The target was the BFD-like [2Fe-2S]-binding domain-containing protein from Wolinella succinogenes.

Target sequence: MFDPHHRVLDRIVCECGGKTTREAIVIFQNTSLPFRKAKKLVTGCDRVCCRKALEKLFDMSFYGEFDLDEIERLLG

Starting antibody Fv, numbered sequentially along each chain: VH: EVKLVESGGGLVQPGGSLSLSCAASGFTFSNYFMTWVRQPPGKALEWLALINNKNLGETTEYSASVKGRFTISRDNSQSILYLQMNALRAEDSATYYCTRGSKPAQYIKYWGQGTTLTVSS VL: DIQMTQSPASLSVSVGETVTITCRATKNIILELAWYQQKQGRSPQLLVYAADRLADGVPSRFSGSGSGTQFSLRINSLQSEDFGNYYCQHADDYPFTFGGGTKLEIK

Here is the predicted structure of the unmutated complex.
Amino acid sequence: MFDPHHRVLDRIVCECGGKTTREAIVIFQNTSLPFRKAKKLVTGCDRVCCRKALEKLFDMSFYGEFDLDEIERLLG
Amino acid sequence: EVKLVESGGGLVQPGGSLSLSCAASGFTFSNYFMTWVRQPPGKALEWLALINNKNLGETTEYSASVKGRFTISRDNSQSILYLQMNALRAEDSATYYCTRGSKPAQYIKYWGQGTTLTVSS
Amino acid sequence: DIQMTQSPASLSVSVGETVTITCRATKNIILELAWYQQKQGRSPQLLVYAADRLADGVPSRFSGSGSGTQFSLRINSLQSEDFGNYYCQHADDYPFTFGGGTKLEIK
């Protein structure tokens, strides 16, 4: 679970695809695809863009335990 | 300390069945996906099957070589991973490894010692 | 399914030499590649993940590189304990296939 009002949730998590952190969490929680394929659902591309933040968010979504302050740090 | 111990290997005739198990300890078993990997004598590693964690509904994936014949399952209360193997063939002869990934990206950090299946007439 | 082609199938080299093993994927797997070492009679051990990240406890003489469809494992200043079998594996999509392996032997 996470604070649904955390400010990072409405930030764009990756310029590729234009999705917010909130949208990315929803995507990751509704797929059993491995990381690279799940990331493509968020970014729409095969580039390595945003890998650090999305990899952490994917891991957090997999376990259902979120540290959104860490995601905010990774987005800068 | 993460520990994975496979058991249940043995000698089986073609067409037979056998169930392998893997006792897991040292981690919260229900939080992790688990896999089976096999290695025929003197040959390469072959990924076989995966079962996801409880949060992902314990969904499964199989290689084409075993789909329909093998069933991966887990008992989270006992921390045991299973592989039910049916319609066994000579090419299923191998050492079978129980594994756990270190991340959802499915890289395999933890391997059991293996249990050996021999399928021969 | 994504196939992994590993080369060479075997190498015979001396301690102190530098070796490079390559792995090729039939599809773009971005950075989703791992390398494993397996000694005779033992379980495999993870060396490298995500193409170039060294697993904990792995000596710095090992390094991974590559992206897309071409990947390499480099071993500098080969040590006697480095002889054995090496496998690549992708983690791009199910099934997570392995390469055919590379046997590294002492010359």

All structures and outcomes here were computed, so every statement about binding is a prediction and not a measurement.

The first candidate, H:Tyr32Phe in CDR-H1, was predicted to be neutral, and the starting design remained the current lead. (H: and L: mark the binder's heavy and light chains; target residues have no prefix.) Both rings packed against Tyr63, suggesting that the hydroxyl added little.

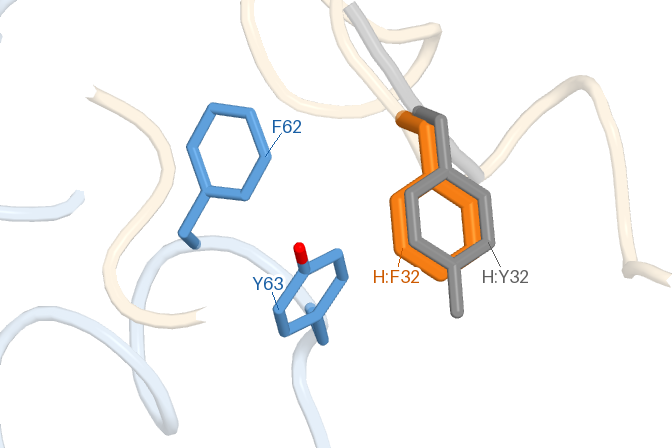
H:Tyr32Phe is shown with Phe62 and Tyr63, with the old side chain gray, the new one orange and target residues blue. Each close-up shows one of several predicted models, with close polar atoms joined by dashes; the text counts only contacts that most of the models share.

H:Asn52Lys in CDR-H2 ranked worse. The asparagine had only grazed Ser32 and Phe62, and with lysine the complex could not be modelled reliably. A long, charged side chain may have been hard to accommodate there.

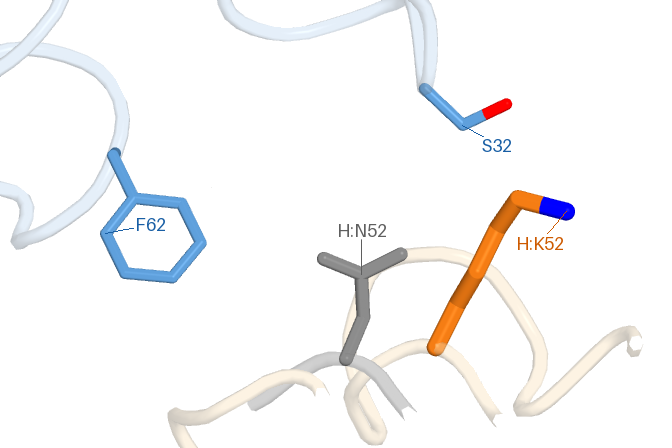
H:Asn52Lys is shown with Ser32 and Phe62.

Pairing H:Asn53Gln with L:Leu31Gly brought a large predicted loss and no dependable binding mode. H:Asn53 had packed against Phe62 and hydrogen-bonded to its backbone, while L:Leu31 in CDR-L1 had rested on Val48 and Arg51. Glutamine's extra length or glycine's missing side chain could each have been responsible.

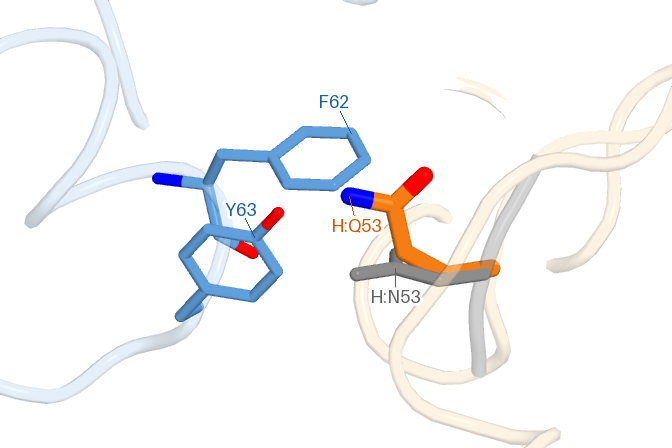
H:Asn53Gln, laid onto the earlier design's pose, is shown with Phe62 and Tyr63.

H:Lys103Arg in CDR-H3 was predicted to be beneficial and became the current lead. The lysine had merely brushed Tyr63, whereas arginine packed against Glu55 and formed salt bridges with Glu55 and Asp59. Its broad guanidinium group plausibly suited this acidic helix face well enough to offset the nearby positive charge of Arg51 and the loss of a salt bridge between L:Asp92 and Lys37.

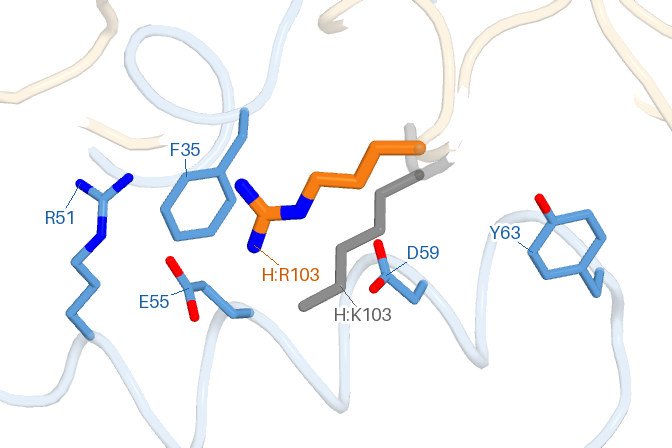
H:Lys103Arg is shown with Arg51, Glu55, Asp59 and Tyr63.

The predicted effect of H:Asn53Phe was negative. In the current lead the asparagine still packed against Phe62, but phenylalanine made no consistent contact with the target. Placing an aromatic residue near another did not make the rings stack.

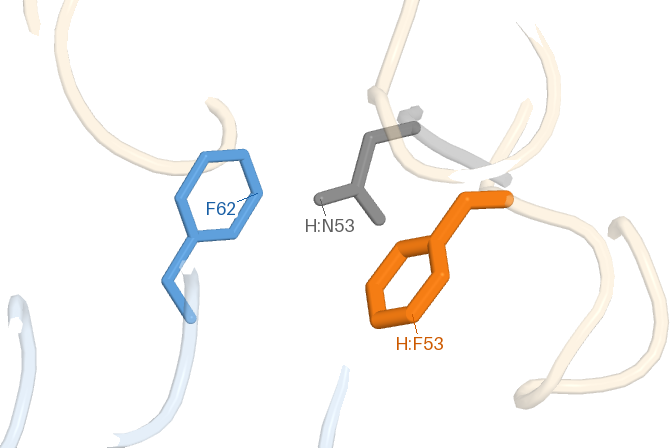
H:Asn53Phe is shown with Phe62.

The candidate carrying L:Arg53Gly and L:Asp93His ranked far worse, and its placement on the target was uncertain. L:Arg53 in CDR-L2 had formed a salt bridge with Glu55, despite lying near Arg51, and L:Asp93 in CDR-L3 had packed against Lys37. Both swaps removed a charge opposite to that of a target neighbour, and their effects could not be separated.

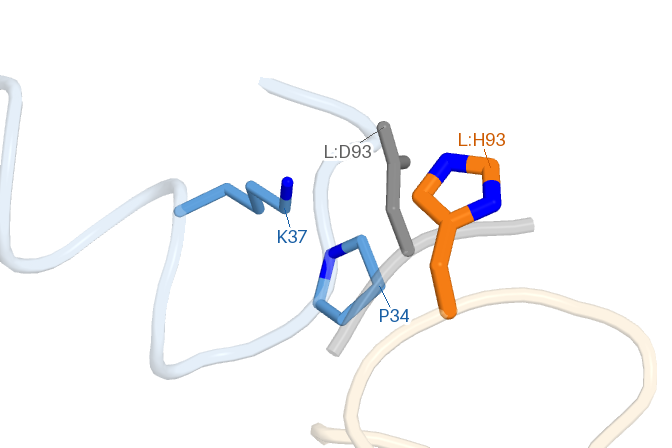
L:Asp93His is shown with Pro34 and Lys37.

L:Asp92Arg with L:Phe96Val, both in CDR-L3, was predicted to be strongly deleterious. No reliable complex emerged. The aspartate had formed a salt bridge with Arg36, so reversing its charge probably introduced repulsion, while valine offered less surface than the ring that had covered Pro34.

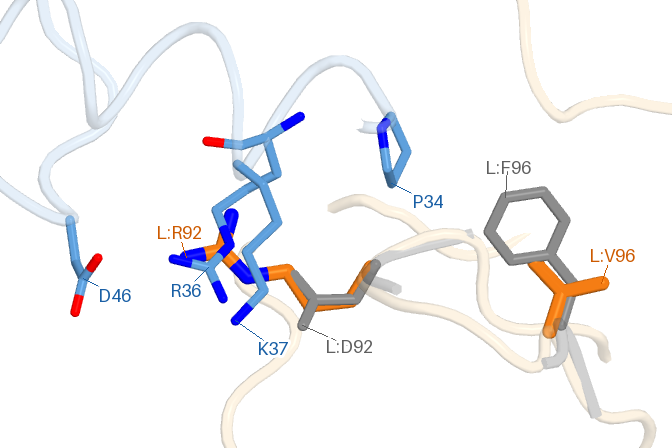
L:Asp92Arg and L:Phe96Val, laid onto the earlier design's pose, are shown with Pro34, Arg36 and Lys37.

H:Asn52Ser together with H:Ala105Leu gave a predicted gain, and both were carried forward in the current lead. Serine, like asparagine, only skimmed Ser32. In CDR-H3, leucine reached Phe35 where alanine had made no lasting contact. That hydrophobic packing was the likelier explanation, although neither swap was tested alone.

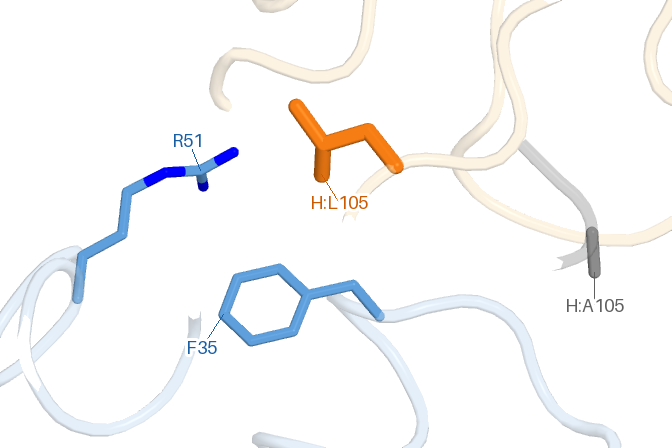
H:Ala105Leu is shown with Phe35 and Arg51, with the old binder laid onto the new pose.

A candidate with H:Pro104Tyr and H:Gln106Trp in CDR-H3 ranked worse. Proline had packed against Asp59, but tyrosine made only glancing contact with Phe58 and Asp59. Tryptophan did settle on Pro34, which glutamine had hardly reached. Two bulky rings may have been more than this loop could seat.

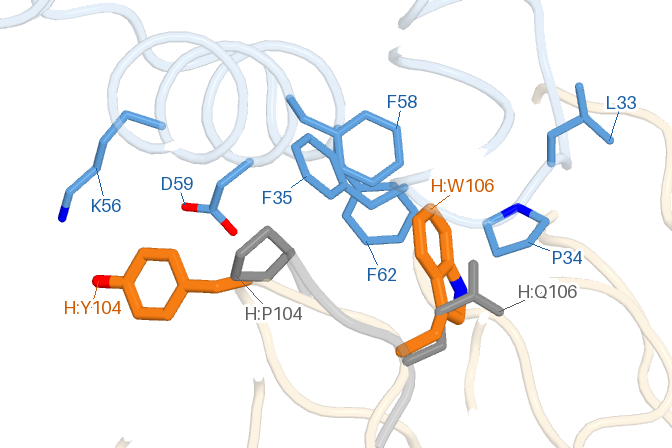
H:Pro104Tyr and H:Gln106Trp are shown with Pro34, Phe58 and Asp59.

For H:Leu56Ser with L:Tyr94Gln, the predicted loss was large, and the binding mode became uncertain. H:Leu56 in CDR-H2 had lain across Asn30, Thr31 and Ser32. L:Tyr94 in CDR-L3 had packed against Pro34 and hydrogen-bonded to the Ser32 backbone. The two swaps thus took nonpolar surface away from the same target loop.

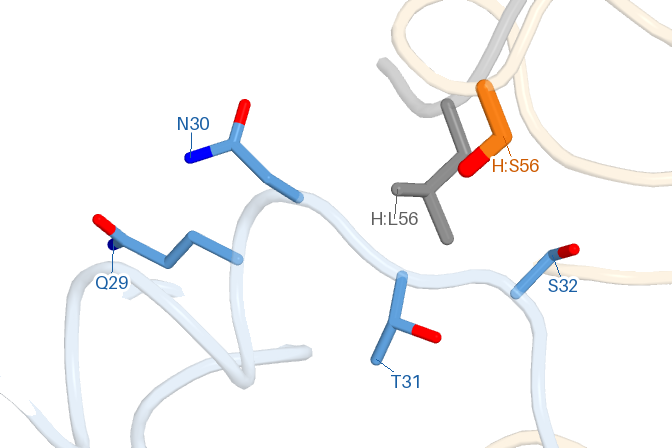
H:Leu56Ser is shown with Asn30, Thr31 and Ser32.

H:Tyr32Asn plus L:Phe96Trp had a negative predicted effect. The tyrosine's contacts with Phe62 and Tyr63 were by then faint, and asparagine kept only a faint one with Phe62. Tryptophan touched Pro34 less than phenylalanine had, suggesting that the larger ring fitted poorly.

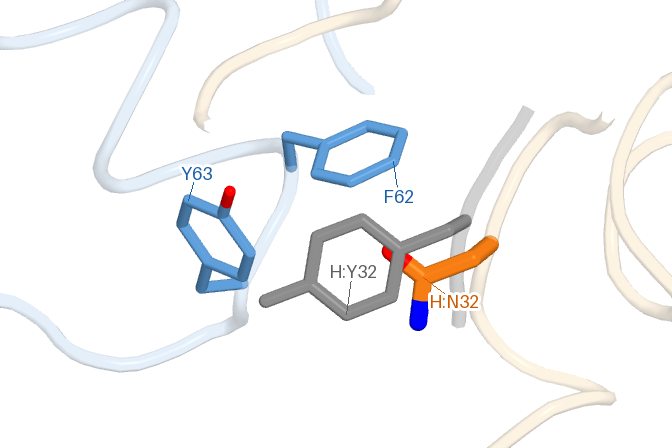
H:Tyr32Asn is shown with Phe62 and Tyr63.

Combining L:Glu32Pro and L:Asp93Arg was predicted to be highly deleterious, leaving no trustworthy model of the complex. L:Glu32 in CDR-L1 had packed against Arg36 and formed a salt bridge with Arg51. Proline removed that charge and may have distorted the loop, while the other swap put a positive side chain where aspartate had met Lys37.

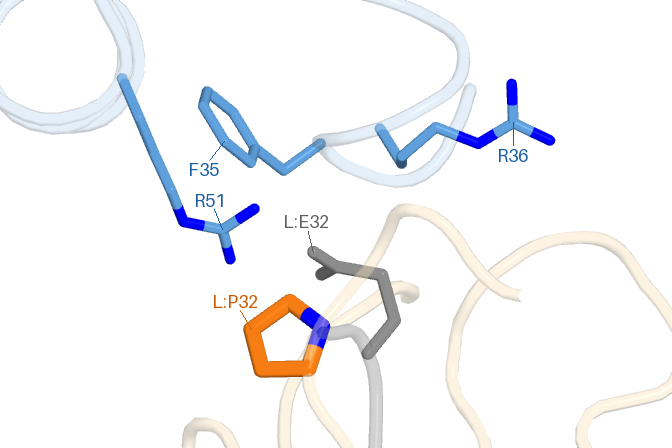
L:Glu32Pro, laid onto the earlier design's pose, is shown with Arg36 and Arg51.

H:Gly101Ile with H:Pro104Thr, both in CDR-H3, ranked far better and became the current lead. Threonine kept proline's packing against Asp59, added Phe58 and hydrogen-bonded to Asp59, which proline could not do. H:Arg103 gained packing against Ser32 and hydrogen bonds to the backbone of Thr31 and Leu33, while L:Leu31 lost touch with Val48. Neither glycine nor isoleucine at H:101 held a target contact, but the swap may have reshaped the loop, so the gain belonged to the pair.

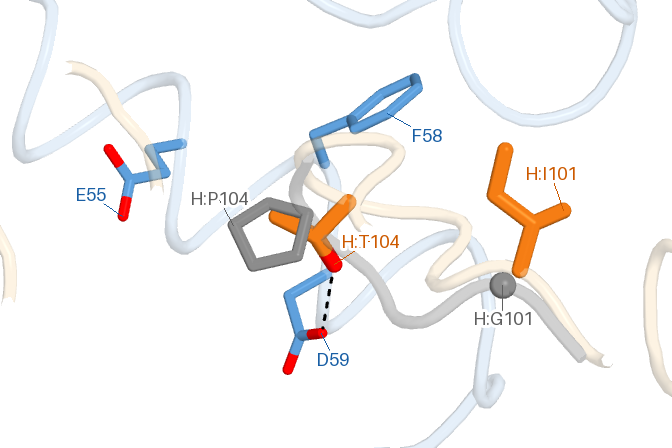
H:Pro104Thr and H:Gly101Ile are shown with Glu55, Phe58 and Asp59.

H:Phe33Leu and H:Leu56Ile together produced a predicted loss. Contact at H:33 in CDR-H1 moved from Ser32 to Phe62, and isoleucine reached only Ser32 where leucine had also covered Asn30 and Thr31. L:Asp92 regained its salt bridge with Lys37, but H:Gln106 lost a hydrogen bond to the Phe35 backbone. A looser hold on the target loop may have been the cost.

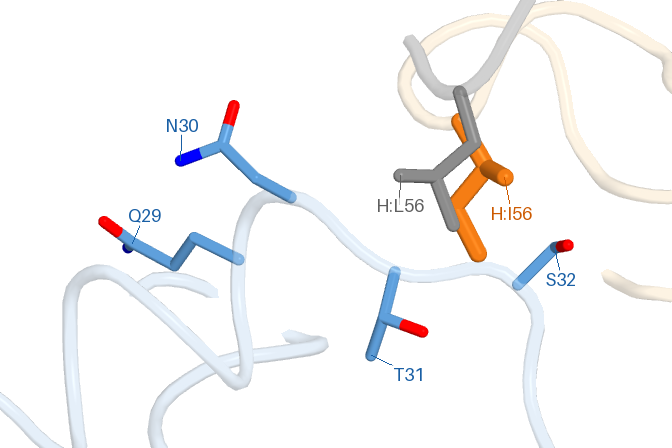
H:Leu56Ile is shown with Asn30, Thr31 and Ser32.

H:Tyr32Ser with H:Ile108Met ranked about the same, and the current lead was kept. Serine gave up tyrosine's packing against Phe62 and Tyr63, and neither residue at H:108 in CDR-H3 engaged the target. The aromatic contact appeared dispensable, although the return of the salt bridge between L:Asp92 and Lys37 may have compensated.

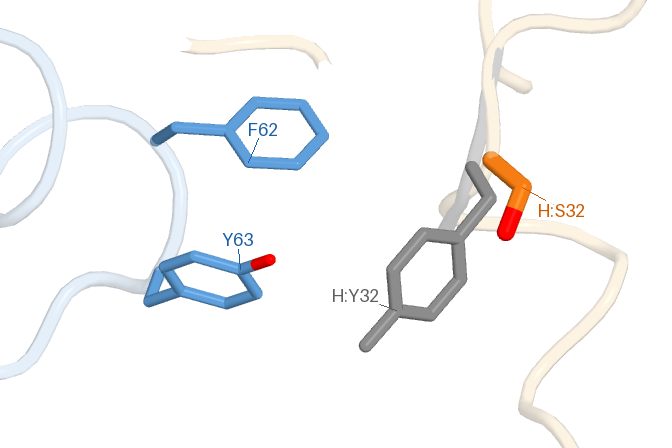
H:Tyr32Ser is shown with Phe62 and Tyr63.

The predicted effect of H:Asn53Ile with L:Tyr94Val was strongly negative. Isoleucine packed against Phe62 more than asparagine had, but valine lost both the Ser32 backbone hydrogen bond and the packing against Pro34. H:Tyr32, H:Thr104 and H:Gln106 each lost a contact too. The missing tyrosine was the more likely cause, though it was not isolated.

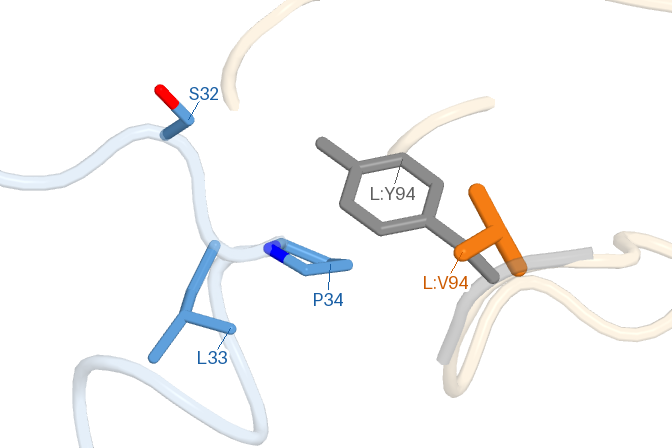
L:Tyr94Val is shown with Ser32, Leu33 and Pro34.

L:Glu32Ser plus L:Asp92Glu ranked far worse. Glutamate at L:92 preserved the salt bridge with Arg36 and added packing against it. Serine at L:32, however, scarcely reached Arg36 and lost the salt bridge with Arg51, which pointed to that acid as the more important change.

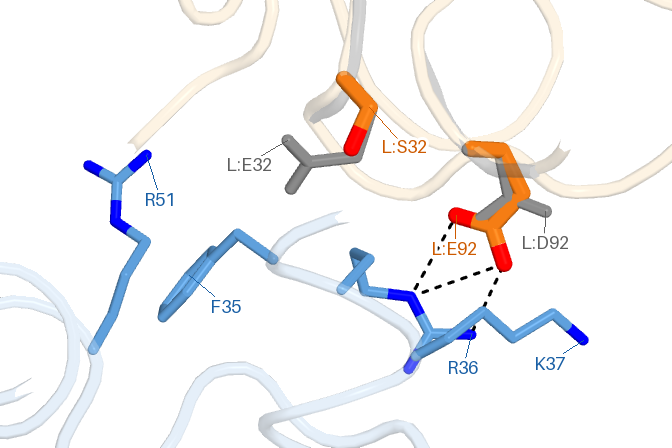
L:Asp92Glu and L:Glu32Ser are shown with Arg36, Lys37 and Arg51.

H:Ile108Met alone was predicted to be neutral and was not kept. Neither side chain held a target contact, and the salt bridge between L:Asp92 and Lys37 reappeared without a clear benefit. This suggested that H:Tyr32Ser had also been close to neutral in the earlier pair.

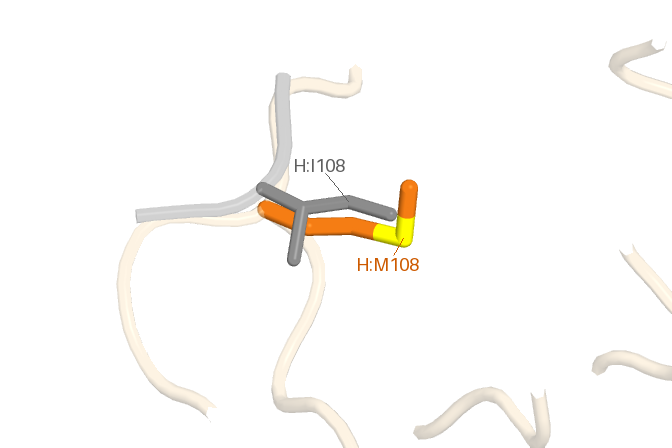
H:Ile108Met is shown with no target residue close enough to be drawn.

The best design overall carried H:Asn52Ser, H:Gly101Ile, H:Lys103Arg, H:Pro104Thr and H:Ala105Leu, with the light chain unchanged. It ranked far better than the start, and its interface was predicted with confidence.

Final sequence: VH: EVKLVESGGGLVQPGGSLSLSCAASGFTFSNYFMTWVRQPPGKALEWLALISNKNLGETTEYSASVKGRFTISRDNSQSILYLQMNALRAEDSATYYCTRISRTLQYIKYWGQGTTLTVSS VL: DIQMTQSPASLSVSVGETVTITCRATKNIILELAWYQQKQGRSPQLLVYAADRLADGVPSRFSGSGSGTQFSLRINSLQSEDFGNYYCQHADDYPFTFGGGTKLEIK

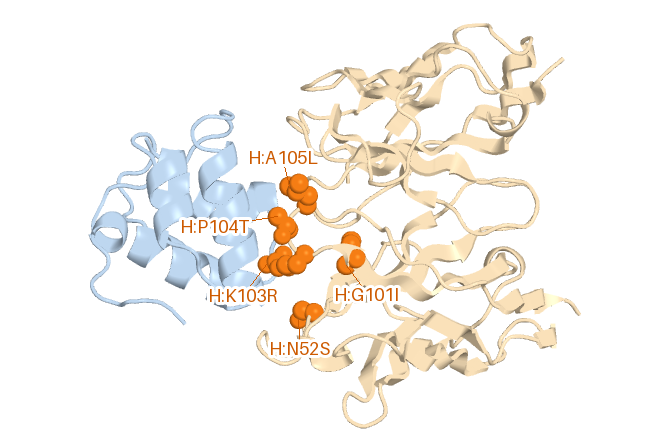
The whole final complex is shown with the target pale blue, the binder pale orange and the side chains that differ from the start as orange spheres.

On this target, the predictions favored a CDR-H3 that combined hydrogen bonding with moderate hydrophobic bulk. H:Arg103 first paired with Glu55 and Asp59, but in the final model it bonded to the Thr31 and Leu33 backbone and packed against Ser32, Phe58 and Phe62. Beside it, the small hydroxyl side chain of H:Thr104 suited Asp59, the aliphatic H:Leu105 covered Phe35 and Glu55, and H:Gln106 bonded to the Phe35 backbone.

The predictions also favored keeping the target loop from Thr31 to Pro34 enclosed, with leucine at H:56, phenylalanine at H:33 and L:96, tyrosine at L:94 and a hydrogen bond from H:Thr59 to Ser32. The basic patch of Arg36, Lys37 and Arg51 was best met by acids at L:32, L:92 and L:93, and Glu55 by L:Arg53. Most of this evidence came from paired swaps, so it was firmer for regions than for single residues.

Candidates ranked worse when they removed or reversed those charges, trimmed the side chains around the loop, put large rings at both H:104 and H:106, placed lysine at H:52 or replaced H:Asn53. H:32 and H:108 appeared the most tolerant of change.